Minibinder design against a Hymenobacter GldM domain protein

The surface covered by the binder was a patch of β-strands flanked by two loops, one rich in arginine and the other carrying a proline and a glutamate. It belonged to a Hymenobacter protein containing the C-terminal domain of the gliding motility-associated protein GldM. All structures and binding outcomes here were predicted by computer, and none was measured in an assay.

Target sequence: MKKLLLPLALLSTEWASAQTACPVPQLKVFHNEQEISATGSPMVPTVTLKLTNDPACATPVSYQIKKAEMALIRGRRPVLPARLIQGSEVDMTSFAKYAQPGDRIYIEVLDMVATTAGSQAKPYQMVPEQNIHLNWVLTK

Starting binder, 86 residues: ESELEEEVEYIVKRILKEAGEGEYYDYEYYYWIRRKIYIYYNYYFEDGEYADGEEAAEFLEEIFARLYEYLAENGNPAFYYYFYRQ

Folding the sequences together gives this model.
Amino acid sequence: MKKLLLPLALLSTEWASAQTACPVPQLKVFHNEQEISATGSPMVPTVTLKLTNDPACATPVSYQIKKAEMALIRGRRPVLPARLIQGSEVDMTSFAKYAQPGDRIYIEVLDMVATTAGSQAKPYQMVPEQNIHLNWVLTK
Amino acid sequence: ESELEEEVEYIVKRILKEAGEGEYYDYEYYYWIRRKIYIYYNYYFEDGEYADGEEAAEFLEEIFARLYEYLAENGNPAFYYYFYRQ
């Protein structure tokens, strides 16, 4: 019956991916240890991607990004082929050459591992509806 | 309306181009297509939030519907059930 699916989704127990009851993590972007403001920040030469726990998460989970996709968007379309990022450190030089004020950097996590306290790191089962992502609007 | 329709067509064409010619499909291929739908949707809706739930639902439904028509006509109608019924 549909009852089993609804309660499990509502409770967010062990059906919530690789951790028990936590919402999906939030993606944040840093340059030199400072979080980039998504609503208006200039291009920088390097960034670090980080996943942080949702504040409502009672059981801390540590996340490690394995793959991400990054695109330079102008209007509603990518102006360059999207980049596959392995890991969490990103050299922005290729996008910096083409970026203009008003463009945005779209970043989405494609693959990650999660570590719950006392357990080994495990692949996190990604589903498309989670779409862990961030938009970063470029200013001059 | 016509802006939405043009963007749906663009997204569908891009997804099909990236997926190749649809030579054969397995569940990971369908998962990848679903992922790309949300990625291109997030390109269109800047915040990655579905700020207008009605518009977002129409946009996604149209993309799914057009992809289903193409994939069903090219020999894999079981894809639509798996693709939609996750």

The binder's second helix lay across the strands, reaching from target P128 and E129, past target Y106, to target R104. Its first helix met target R76 and R77. Each step edited the best design so far and was compared with it. Edited positions always belong to the binder.

Step 1. Y31K, I39F and D47A together ranked lower and were dropped. In the second helix, Y31 had rested on target M126, V127 and P128, and I39 on target E108, while the loop residue D47 had only grazed the target. The variant could not be placed with confidence. Losing a ring or crowding the strands may have mattered, but the effects could not be separated.

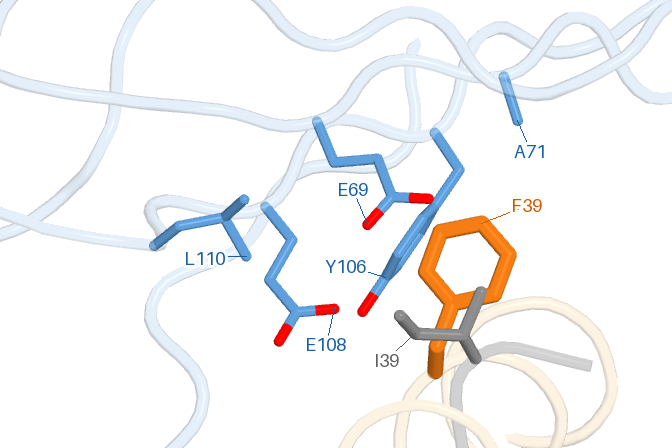
I39F near target E69, Y106 and E108, with the old side chain gray, the new one orange and target residues blue. These views use one predicted model apiece and draw its polar contacts as dashes; the text goes by what most predictions agree on, which may be fewer bonds.

Step 2. Y43I with G48P was expected to help, and the pair became the best design so far. In the second helix, I43 kept the tyrosine's contacts with target I73 and Y106 and its backbone hydrogen bond to target R104, but traded target A71 and P78 for R76. P48 only brushed the target. The binder shifted, giving R35 a salt bridge to target E69 and N42 hydrogen bonds to target N131 and N135. A compact hydrophobic side chain may have let the helix settle, or proline may have stiffened the following loop.

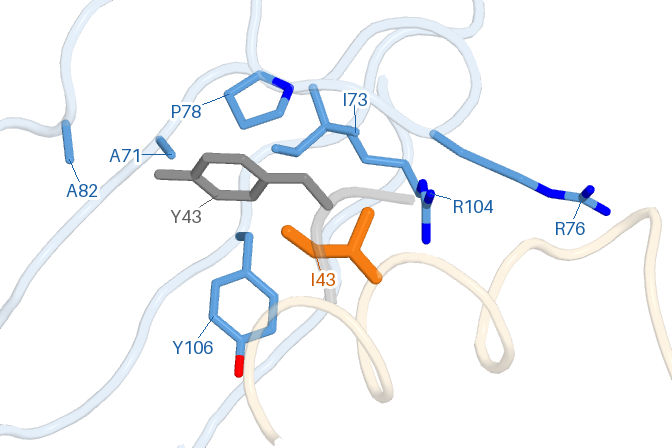
Y43I among target I73, R76, P78, R104 and Y106.

Step 3. D47S, Y81M and R85K were predicted to destabilize the complex greatly and were discarded. D47 now formed a salt bridge with target R76, which neutral serine could not reproduce. The other two positions, near the binder's C-terminus, had made no lasting contact. The lost charge was a plausible cause, though no reliable complex emerged to show it.

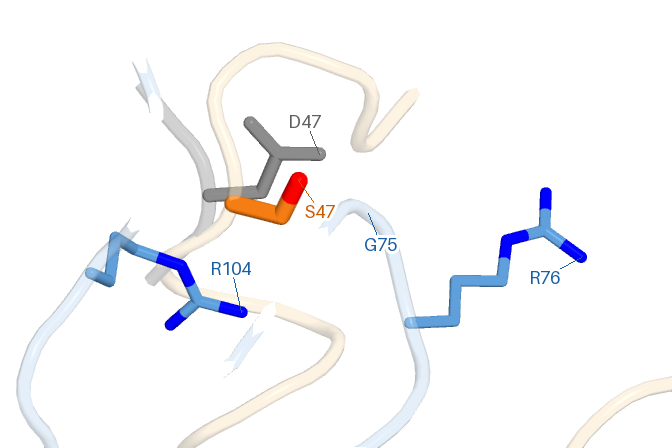
D47S beside target G75, R76 and R104.

Step 4. With N42S and Y50G, predicted affinity decreased sharply, and neither edit was kept. N42, in the second helix, had hydrogen-bonded to target Y106, N131 and H133, and the loop residue Y50 had leaned on target R76. The variant's placement was uncertain. Serine has less reach, and glycine removes a ring and loosens the backbone, so either edit or their combination could have been responsible.

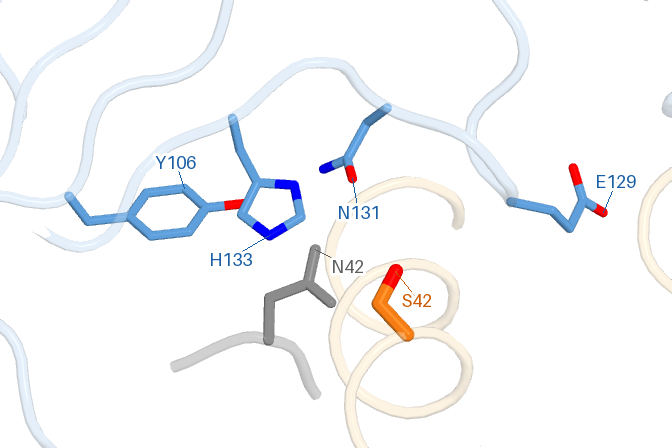
N42S laid onto the earlier pose, near target Y106, N131 and H133.

Step 5. Y10F, N42S and D47G made the binder far less likely to bind, by the model, and were rejected. Phenylalanine preserved the first-helix ring that had lain against target R77. The other edits shortened the side chain at 42 and removed the acid paired with target R76. Weakening two polar anchors at once may have been too much, but no dependable binding geometry was found.

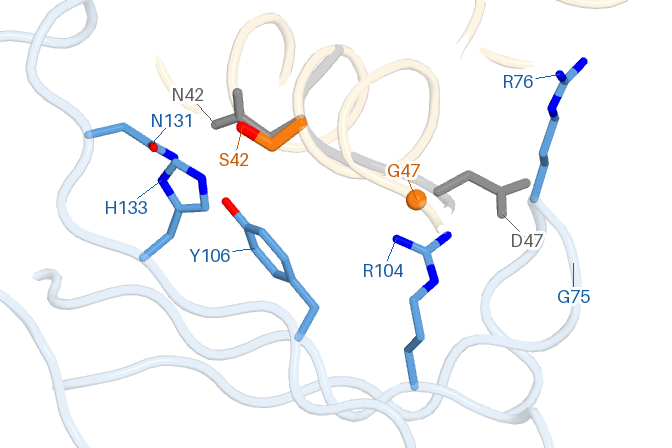
N42S and D47G with target R76, R104, Y106, N131 and H133.

Step 6. The variant with D47E and Y82F ranked much lower and was set aside. Glutamate kept the charge that had paired with target R76 but added a carbon, and Y82, in the fourth helix, had no regular target partner. The loop may have needed aspartate's exact reach, or the fold the tyrosine hydroxyl. With no trustworthy pose, this remained open.

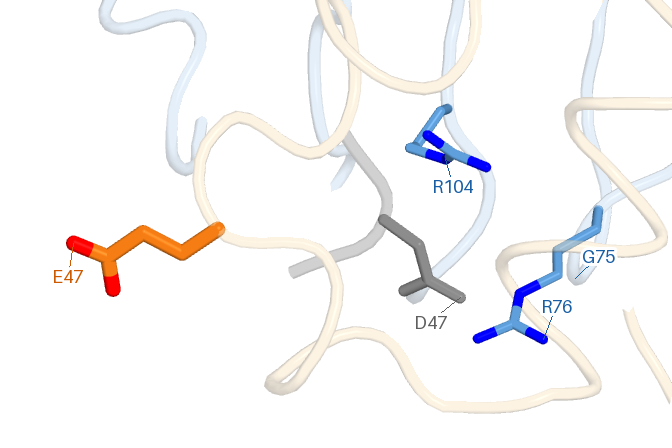
D47E laid onto the earlier pose, near target R76 and R104.

Step 7. R34Y and I39Q increased predicted affinity, and both were carried forward. Y34 replaced the arginine's salt bridge to target E129 with a hydrogen bond and lay against both that residue and target P128. Q39 stayed on target Y106 and hydrogen-bonded to target E69 and E108. An amide plausibly suited these acids better than a hydrocarbon, as a ring suited the proline, though the credit could not be divided. The binder moved, and N42 lost its hydrogen bond to target Y106.

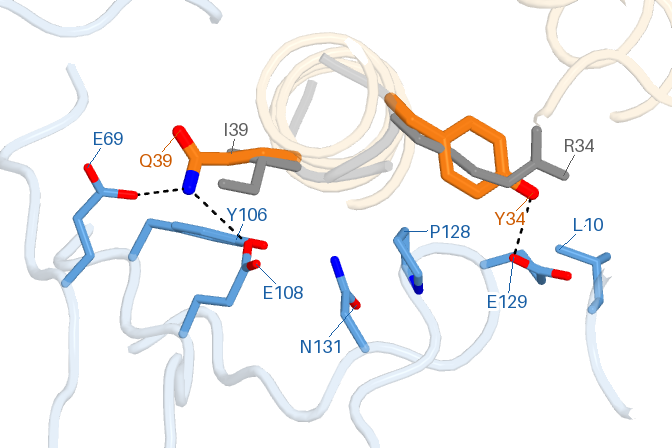
I39Q and R34Y facing target E69, Y106, E108, P128 and E129.

Step 8. E7D, E9D and N42S were predicted to stabilize the complex, giving a new best design so far. In the first helix, D7 formed salt bridges with both target R76 and R77, where glutamate had engaged only R77. Position 9 remained without a partner. S42 lost the hydrogen bond to target H133 but kept those to target N131 and N135. As the binder shifted, its Y10 bonded to the backbone of target P78, and its R14 to that of target P78 and L80. This closer hold on the loop may explain the gain. N42S had also featured in two steps that ranked much lower, so its effect apparently depended on the other edits present.

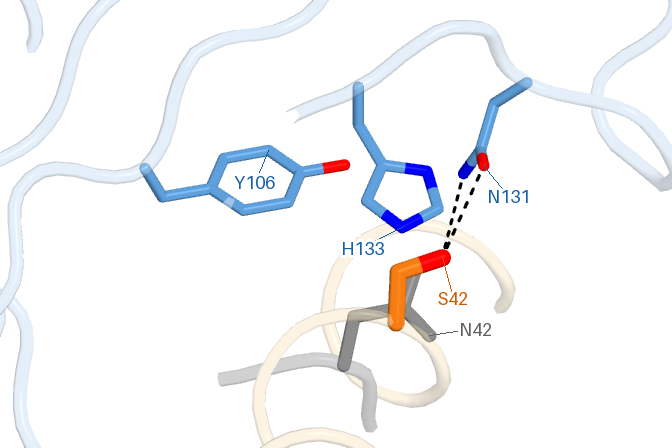
N42S next to target Y106, N131 and H133.

Step 9. D47G with A57Q was expected to hurt, so the pair was left behind. D47 had by now switched its salt bridge to target R104, and glycine made no steady contact. Q57, in the third helix, picked up L6 near the target's N-terminus, while binder F59 left target R76. The new contacts apparently did not offset those lost.

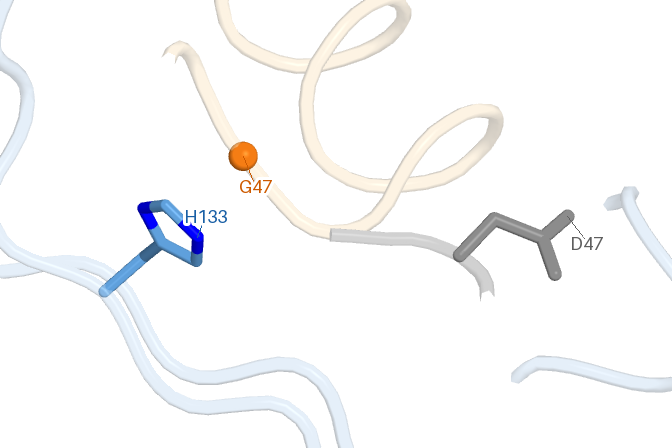
D47G near target H133, with the old binder laid onto the new pose.

Step 10. Predicted affinity decreased with Y27Q and Y34F, which were not retained. Neither residue at 27 held the target. F34 still met target P128 but lost the packing and hydrogen bond with target E129, suggesting that the tyrosine hydroxyl was useful. The binder also moved, breaking the bonds from its Y10 and R14 to the backbone of target P78.

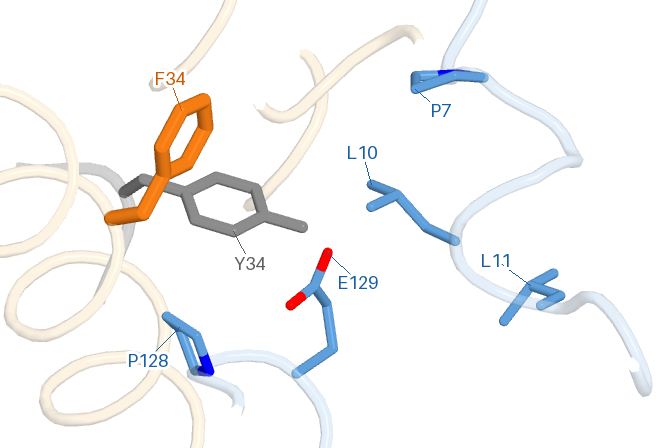
Y34F beside target P128 and E129.

Step 11. Y44A, D47G and Y84E ranked lower and went no further. At the end of the second helix, A44 still touched target R76 but could not make the tyrosine's hydrogen bond to its backbone. G47 gave up the salt bridge to target R104, and position 84 stayed clear of the target. Binder E55 gained a salt bridge to target R76, seemingly too little compensation.

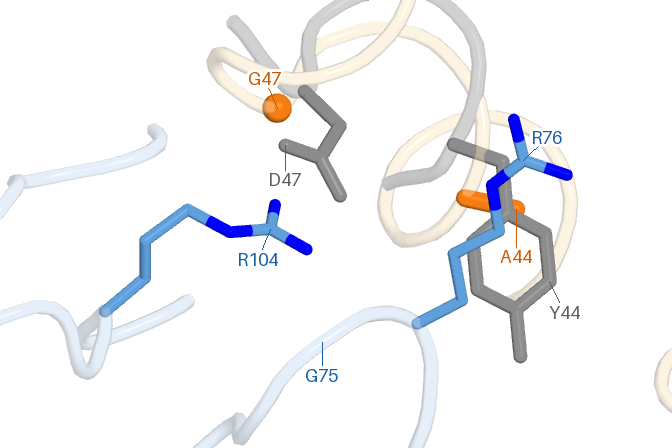
Y44A and D47G near target G75, R76 and R104.

Step 12. The two loop edits G22A and A51P were predicted to destabilize the complex and were dropped. Neither original residue had a steady contact, and P51 only skimmed target R76. In the shifted pose, binder D47 paired with target R76, while binder Y10 and R14 lost their bonds to target P78. Restricting the loop backbones may have disturbed the first helix indirectly.

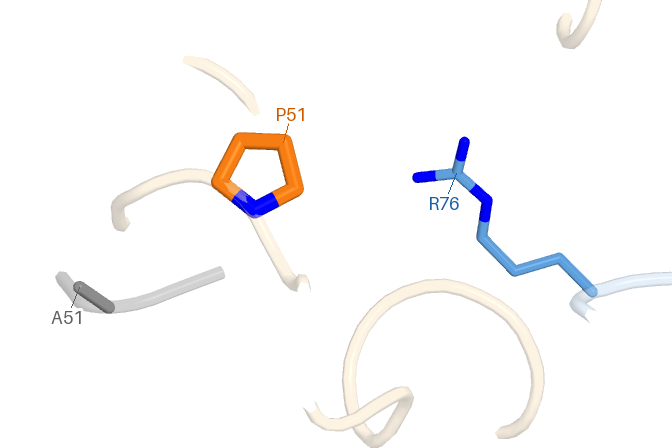
A51P near target R76, with the old binder laid onto the new pose.

Step 13. With Y10L, Y27I and E61V the binder was less likely to bind, by the model, and the set was discarded. L10 hardly reached target R77 and lacked the tyrosine's hydrogen bond to target P78. I27 found no partner, and V61, in the third helix, touched target L5. The binder shifted, and its R14 and Y44 lost bonds to the target backbone. Leucine may have been a poor substitute for a flat ring against arginine.

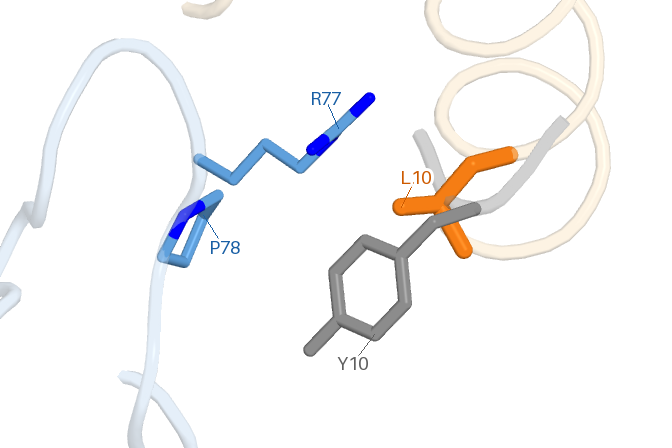
Y10L against target R77 and P78.

Step 14. L16K and Y81E were expected to hurt and were not adopted. These positions, in the first and fourth helices, made no consistent target contact before or after. Even so, the pose changed, and binder Y10 and R14 released target P78. Direct contacts did not explain this, though charges replacing hydrophobic residues may have unsettled the binder's fold.

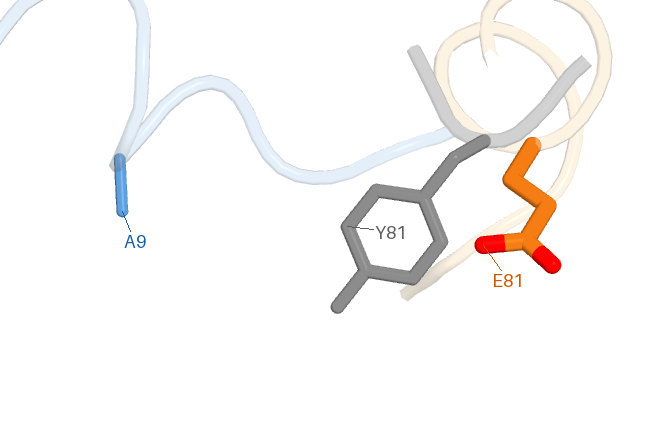
Y81E with target A9.

Step 15. Y38R, S42D and Q86R caused a large decrease in predicted affinity and were rejected. Y38 had covered target P128 and E129 and made a backbone hydrogen bond to target N131, whereas arginine only brushed them. D42 still bonded to target N131 but lost target Y106 and N135. The terminal R86 formed a salt bridge with target E14, outside the main site. Charges probably fitted the middle of the interface poorly, although neither central edit was tested alone.

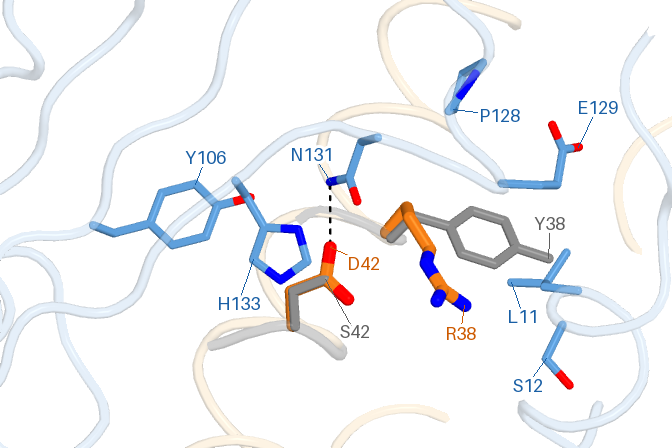
S42D and Y38R with target Y106, P128, E129, N131 and H133.

Step 16. E49A and Y70W left the ranking about the same, and the best design so far stood. Neither the loop position nor the third-helix position engaged the target in either form, consistent with the lack of effect.

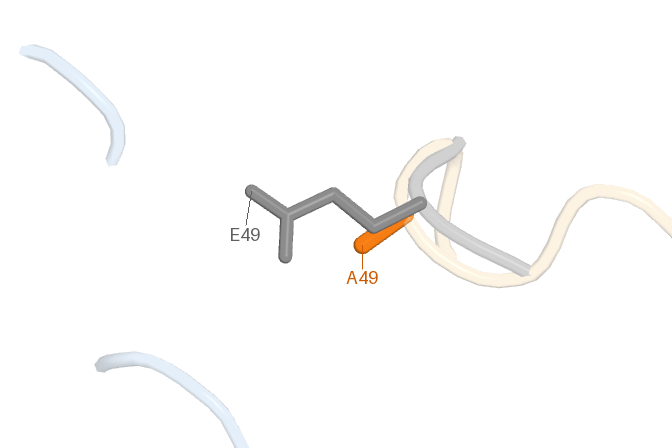
E49A, with no target residue close enough to be drawn.

Step 17. Predicted affinity was essentially unchanged by E6K and Y10F, which were not taken up. Position 6 only grazed target R77 with either charge. F10 lost the hydrogen bond to target P78 but packed against both target R77 and P78, while binder R14 left target P78 as the pose shifted. Alongside step 13, this suggested that the ring at 10 mattered more than its hydroxyl.

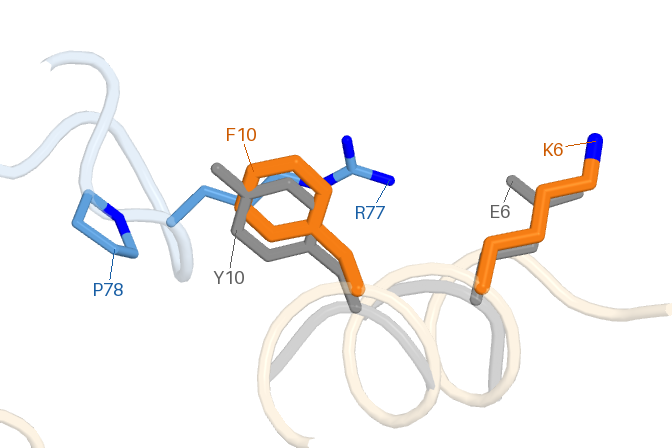
Y10F and E6K near target R77 and P78.

The best design overall came from step 8 and carried E7D, E9D, R34Y, I39Q, N42S, Y43I and G48P. It ranked far higher than the start, and its interface was predicted with confidence.

Final binder: ESELEEDVDYIVKRILKEAGEGEYYDYEYYYWIYRKIYQYYSIYFEDPEYADGEEAAEFLEEIFARLYEYLAENGNPAFYYYFYRQ

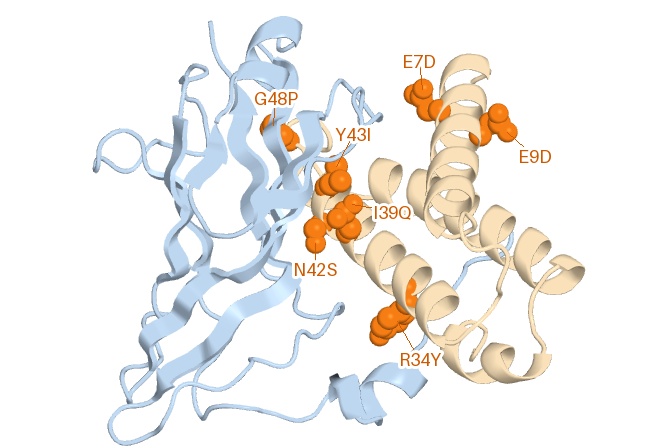
The final complex, with the target pale blue, the binder pale orange and side chains that differ from the start as orange spheres.

The predictions favored a second helix matched to each part of the target's surface. It presented tyrosines at 31, 34 and 38 to target P128, with the hydroxyl at 34 reaching target E129. It answered target E69 and E108 with basic residues at 35 and 36 and an amide at 39. It placed a small neutral polar residue at 42 near target N131, and a compact hydrophobic one at 43 against target I73 and Y106. Around the arginine-rich loop, the predictions favored aspartate at 7, an aromatic ring at 10, and R14 and Y44 as hydrogen-bond donors to the target backbone, with aspartate at 47 facing target R104.

The predictions disfavored variants that replaced D47, removed interface rings or put charges at 38 and 42. Stray contacts with the target's N-terminus did not rescue a design, and edits away from the interface could still loosen the modelled hold on target P78. Because edits always came in groups, these preferences for individual positions remained inferences.